Nanobody mutations at a site on a bacterial DUF2945 protein

This site on a bacterial DUF2945 domain-containing protein posed a mixed chemical problem. Its strands and loops placed flexible, positively charged arginines and a lysine, which are costly to bury without polar partners, beside a phenylalanine and several valines that favor nonpolar cover.

Target sequence: MPQEFRRGDRVEWNFRGRRVVGKVRKRLTARTEVAGQVVAASKDDPRYLVRSEKTGKETVRRPSGLTKLS

Starting nanobody: QVQLQESGGGLVQAGGSLRLSCAASGSISSIYSVGWYRQAPGKQRELVAVIDGSDTNYADSVKGRFTISRDNAKNTVYLQMDSLRPEDTAVYYCNAIPLLRPSLQYWGQGTQVTVSS

All structures and binding outcomes here were computed predictions, not measurements. Numbering is sequential along each chain.

At the start, binder Ser33, Tyr37, Leu47, Val50, Asn95 and Ile97 surrounded target Arg16, while the binder's CDR3 loop reached target Gln37 and Thr59. Each variant was made from and compared with the parent sequence, the best design up to that point.

V34I+R101G+L104I changed three binder residues: Val34 grazed target Arg16, Arg101 lay against target Gln37 and Val38 and hydrogen-bonded to the latter's backbone, and Leu104 had no consistent partner. The variant was dropped, as it was predicted to bind worse. It had no reliable placement on the target, so the loss could not be traced to one mutation.

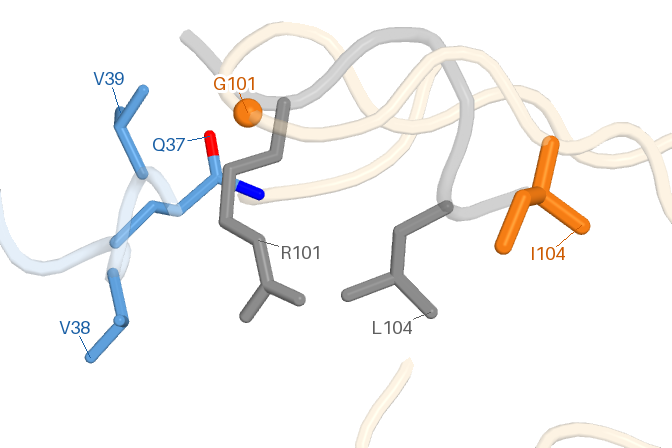
R101G and L104I near target Gln37, Val38 and Val39, with old side chains gray, new ones orange and target residues blue. These views use one predicted model apiece and draw its polar contacts as dashes; a bond that most other predictions lack is treated as absent in the text.

I97W enlarged a CDR3 isoleucine that rested against target Phe15 and Arg16. This sharply lowered predicted affinity. No dependable bound arrangement emerged, perhaps because the indole ring was too bulky for that space.

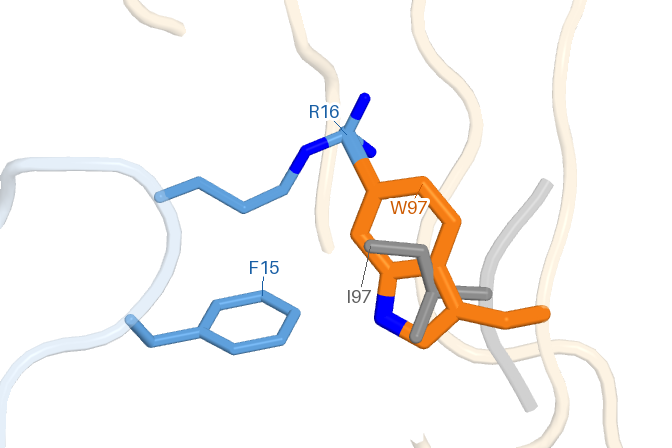
I97W beside target Phe15 and Arg16.

In I31R+P98N+L99I, the binder residues replaced were Ile31 in CDR1, with no regular contact, Pro98, which brushed target Gln37, and Leu99, which touched target Phe15 and Lys57 and bonded through its backbone to target Thr59. The verdict was greatly improved predicted binding, and this became the parent sequence. Binder Arg31 lay against target Gln37, Asn98 hydrogen-bonded to it, and Ile99 kept only the backbone bond. Binder Asp55 also gained a salt bridge to target Lys57. The added polar contacts may have helped, but no mutation was isolated.

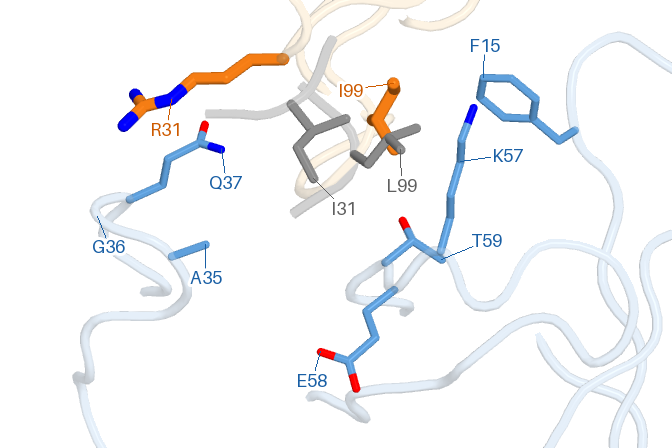
L99I and I31R with target residues including Phe15, Gln37, Lys57 and Thr59.

N98D+L100A+R101F altered CDR3, where Asn98 bonded to target Gln37, Leu100 nestled among target Val34, Gln37, Thr59 and Val60, and Arg101 bonded to the backbone of target Val38. This variant bound worse in the model and was dropped. Binder Asp98 disengaged and Ala100 kept only backbone bonds, while Phe101 covered target Gln37, Val39 and Val60. The new packing apparently did not repay the losses.

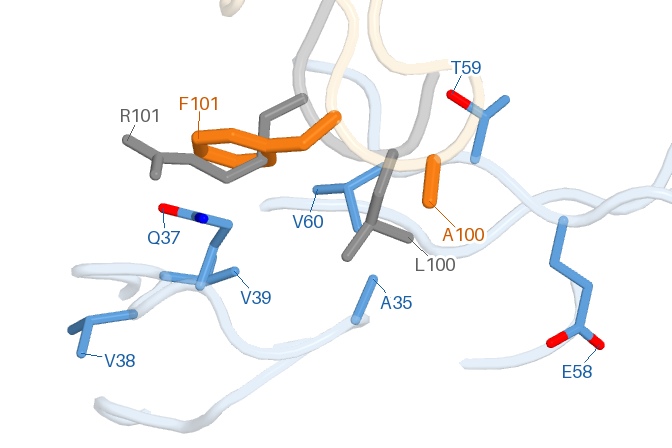
L100A and R101F with target residues including Gln37, Val39 and Val60.

L100A alone trimmed the same leucine, which touched target Val34, Gln37, Thr59 and Val60. It lowered computed affinity greatly. The backbone bonds to target Thr59 and Val60 survived, but the packing vanished, the binder shifted and the salt bridge to target Lys57 broke. In this parent sequence, the leucine probably served as the loop's hydrophobic anchor.

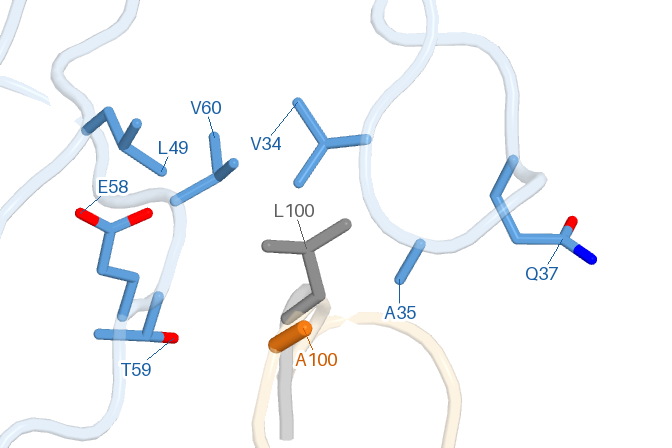
L100A with target residues including Val34, Gln37, Thr59 and Val60.

D52N+N98Y+R101G replaced binder Asp52 in CDR2, whose backbone bonded to target Lys57, along with Asn98 and Arg101, which bonded to target Gln37 and Val38 respectively. The predicted verdict was much reduced binding. The complex was too uncertain to show which change was responsible.

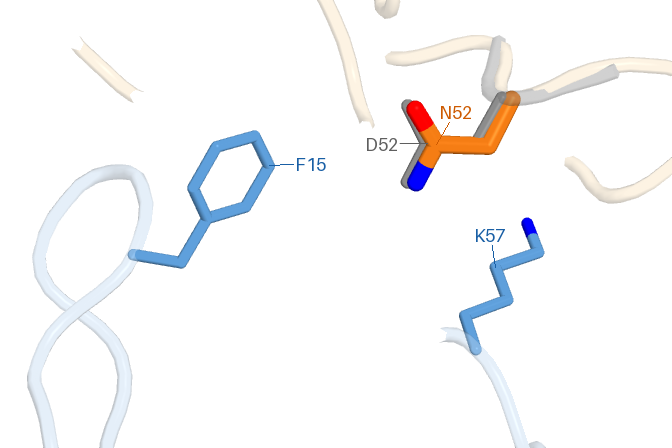
D52N near target Phe15 and Lys57, with the variant overlaid on the parent's pose.

R101L put a nonpolar side chain in place of the CDR3 arginine bonded to the backbone of target Val38. The variant was a keeper, predicted to bind better, and became the parent sequence. Binder Leu101 settled against target Gln37 and Val60, and neighboring Ile99 and Leu100 gained contact with target Lys57 and Ala35 respectively. Burying nonpolar surface seemingly outweighed the lost polar links, including binder Asn98's hydrogen bond and Asp55's salt bridge.

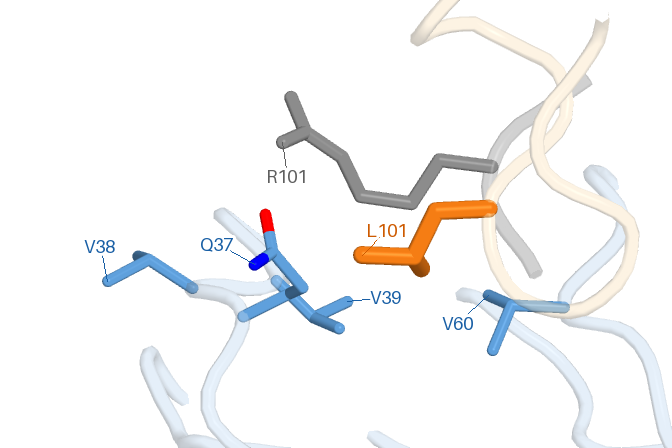
R101L beside target Gln37, Val38, Val39 and Val60.

P102G removed a CDR3 proline that only skimmed target Thr59, Val60 and Arg61. The mutation lowered expected affinity. Glycine still brushed target Thr59 and Arg61, but nearby contacts rearranged, and the packing against target Lys57 and Ala35 disappeared. Proline restricts the backbone, so it may have held the loop in shape.

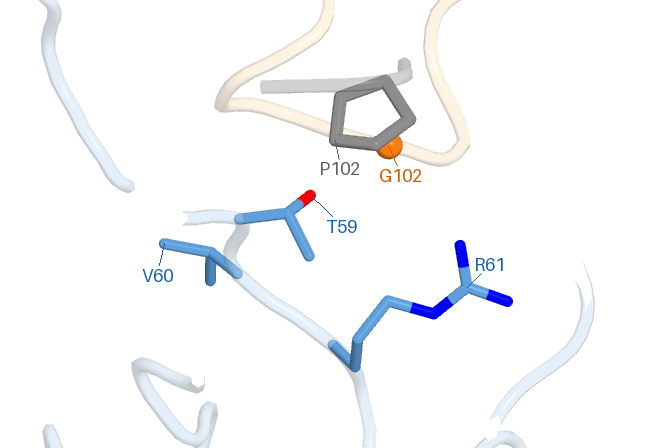
P102G near target Thr59, Val60 and Arg61.

S33W replaced a CDR1 serine that touched target Phe15 and hydrogen-bonded to target Arg16 through both backbone and side chain. The verdict was a large reduction in modelled binding. Tryptophan leaned on both residues but made neither bond, and binder Asn95 lost its backbone bond to the arginine. Extra packing was apparently a poor substitute here.

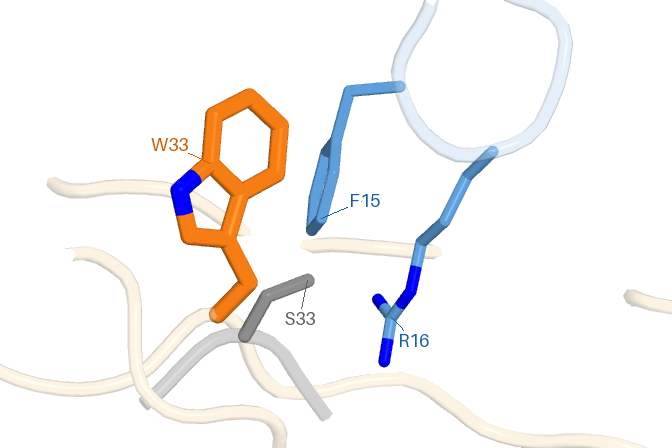
S33W beside target Phe15 and Arg16.

I97K+I99F changed binder Ile97, against target Phe15 and Arg16, and binder Ile99, against target Lys57. The variant was dropped for weaker predicted binding. Both positions kept their contacts and binder Phe99 also reached target Phe15, so contacts alone did not explain the result. Repulsion between the new lysine and target Arg16 was one possibility.

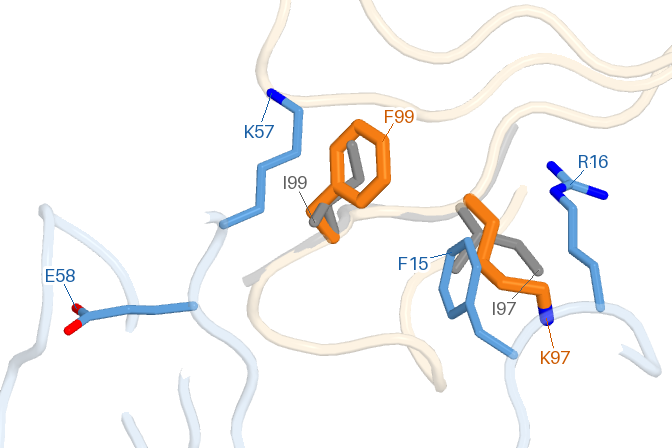
I99F and I97K with target Phe15, Arg16, Lys57 and Glu58.

S30D added a negative charge in CDR1, where the serine lightly touched target Lys57. It left predicted affinity about unchanged and was not carried forward. The aspartate found no lasting partner, suggesting a peripheral position.

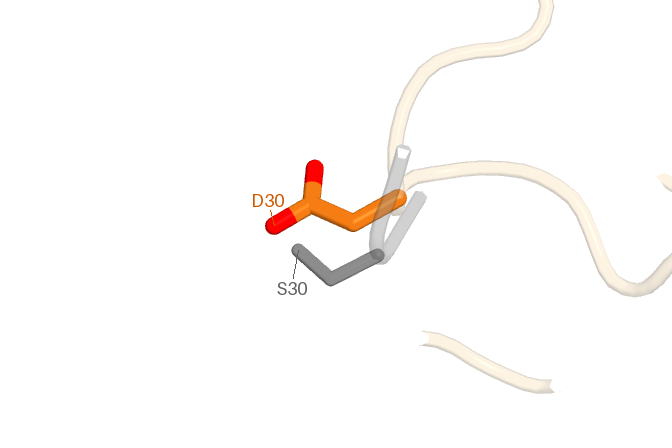
S30D, with no target residue near enough to be drawn.

N57Q+L100A lengthened binder Asn57 in CDR2, which rested on target Arg18, and shortened binder Leu100, which now lay against target Val34 and Ala35. The verdict was improved predicted binding, and both mutations entered the parent sequence. Binder Gln57 added a hydrogen bond to target Arg18, Ala100 kept only its backbone pairing with target Val60, and Leu101 spread onto target Val39. Glutamine's reach may have helped, and binder Leu101, absent when L100A was tried earlier, may have taken over as anchor. The two mutations' contributions were not separated.

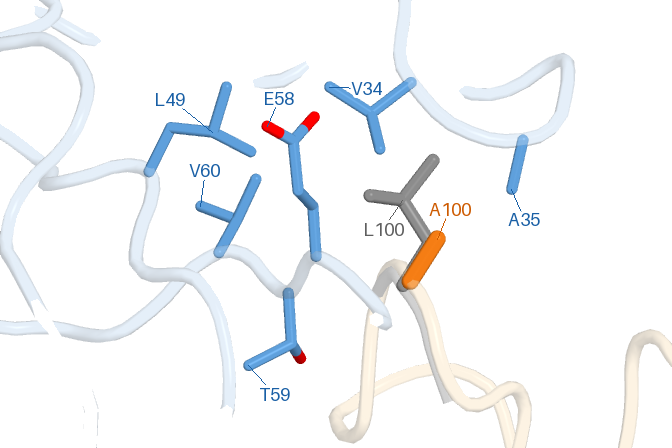
L100A with target residues including Val34, Ala35, Thr59 and Val60.

N95I replaced an asparagine at the base of CDR3 whose backbone and side chain both bonded to target Arg16. The variant was predicted to bind far worse and was dropped. Only the backbone bond remained at this position, suggesting that the arginine needed the amide as a polar partner.

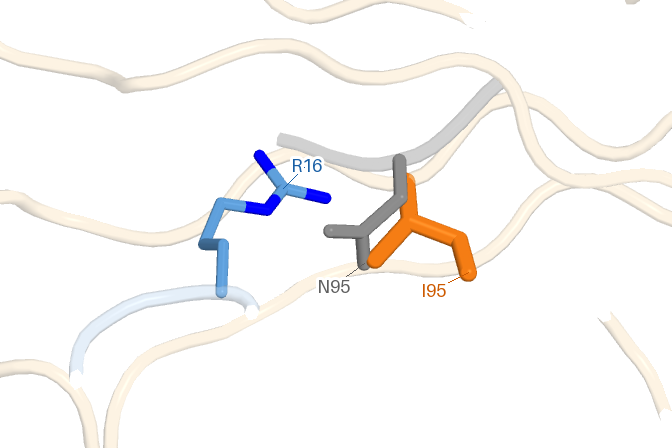
N95I beside target Arg16.

S33D introduced a charge at binder Ser33, which touched target Phe15 and bonded to target Arg16. It lowered modelled affinity. Aspartate kept the packing and backbone bond and formed a salt bridge with the arginine, so the contacts offered no clear explanation. Stripping water from a carboxylate may have cost more than the pairing returned.

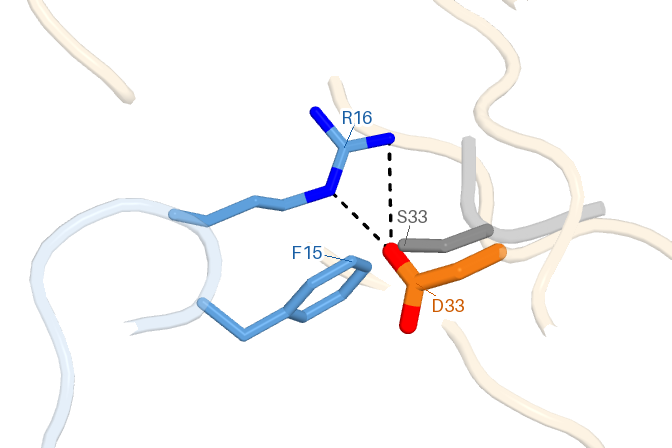
S33D beside target Phe15 and Arg16.

N95Y put an aromatic ring in place of the binder amide bonded to target Arg16. The computed verdict was greatly reduced binding. The binder could not be placed with confidence, possibly because tyrosine, though able to hydrogen-bond, was too large for the space around the arginine.

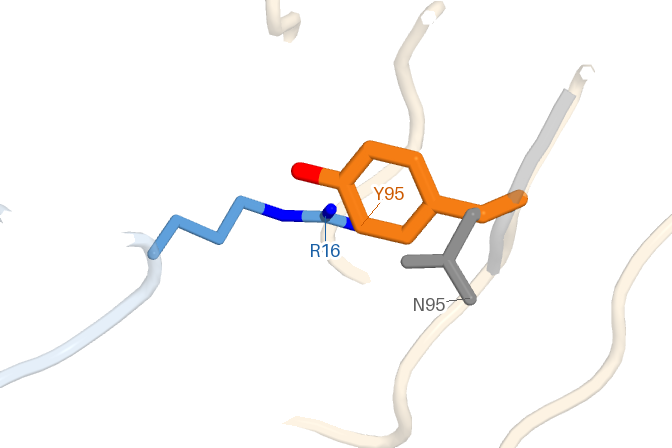
N95Y near target Arg16, with the variant overlaid on the parent's pose.

S30D+G35D changed two CDR1 residues, Ser30 and Gly35, which grazed target Lys57 and Arg16 respectively. The variant was dropped, with far weaker binding expected. Binder Asp35 pressed against target Arg16 and formed a salt bridge, while Asp30 stayed marginal. Since S30D had been neutral in an earlier parent sequence, G35D was the likelier cause, perhaps through crowding or charge burial.

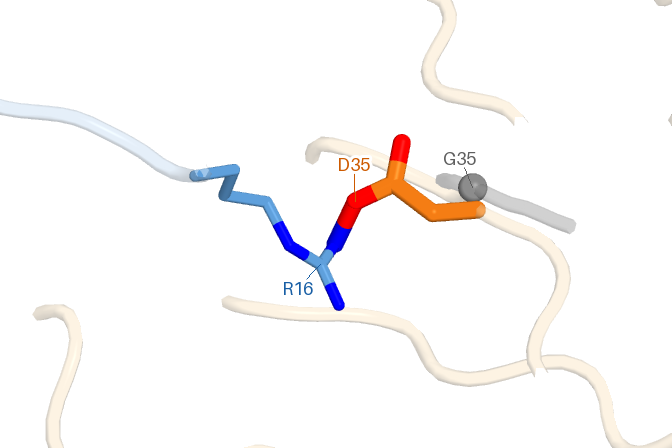
G35D beside target Arg16.

V34P+D55N+A100D replaced binder Val34, in faint contact with target Arg16, binder Asp55, by now without a partner, and binder Ala100, paired backbone to backbone with target Val60. Together they lowered predicted affinity steeply. No trustworthy complex emerged. Proline might have distorted the backbone beside binder Ser33, or aspartate might have suited the target's valines poorly.

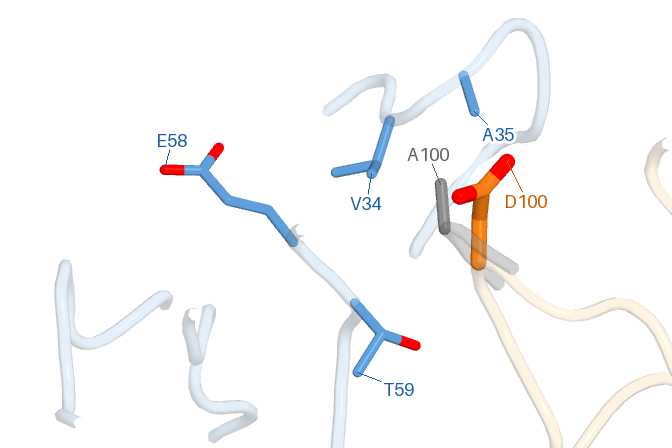
A100D near target Val34, Ala35, Glu58 and Thr59.

D52N+L101T changed binder Asp52, which just reached target Phe15, and binder Leu101, seated among target Val34, Gln37, Val39 and Val60. The verdict was a large fall in predicted binding. The binding geometry was unresolved. Smaller, polar threonine plausibly weakened the anchor, although D52N appeared only in poorly faring combinations and could not be cleared.

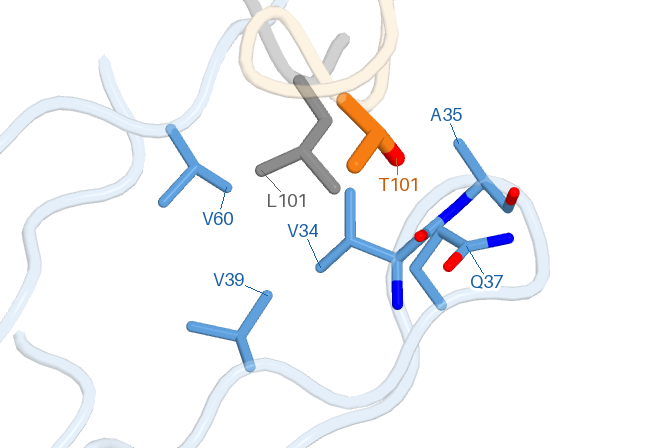
L101T near target Val34, Gln37, Val39 and Val60, with the variant overlaid on the parent's pose.

The best design overall was I31R+N57Q+P98N+L99I+L100A+R101L, which had a confidently modelled interface and was predicted to bind far better than the start.

Final sequence: QVQLQESGGGLVQAGGSLRLSCAASGSISSRYSVGWYRQAPGKQRELVAVIDGSDTQYADSVKGRFTISRDNAKNTVYLQMDSLRPEDTAVYYCNAINIALPSLQYWGQGTQVTVSS

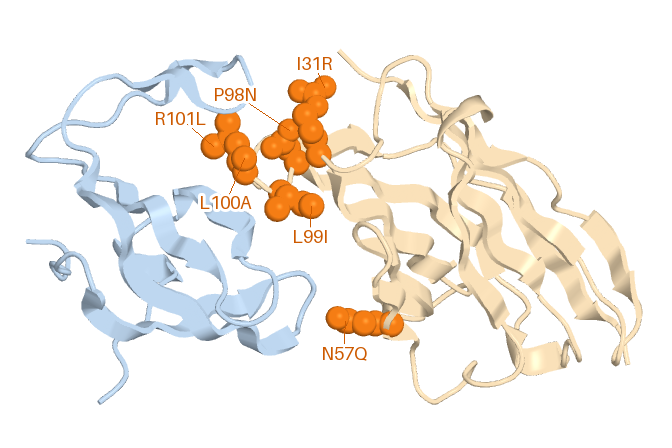
The whole final complex, with the target pale blue, the binder pale orange and side chains that differ from the start as orange spheres.

Around target Phe15 and Arg16, the predictions favored compact, neutral hydrogen-bonding residues, binder Ser33 and Asn95, beside a medium aliphatic residue, Ile97. Binder Tyr37 and Val50 completed that enclosure but were never varied. On the target's valine patch they favored leucine at binder position 101, with alanine at 100 tolerated only alongside that leucine and Gln57, which bonded to target Arg18. The backbone of binder positions 99 and 100 held target Thr59 and Val60, and proline was preferred to glycine at binder position 102.

The predictions argued against large aromatics at binder positions 33, 95 and 97, against losing the amide at 95, and against leaving both 100 and 101 without a sizeable hydrophobic side chain. They also disfavored new charges beside target Arg16, even those that formed a salt bridge.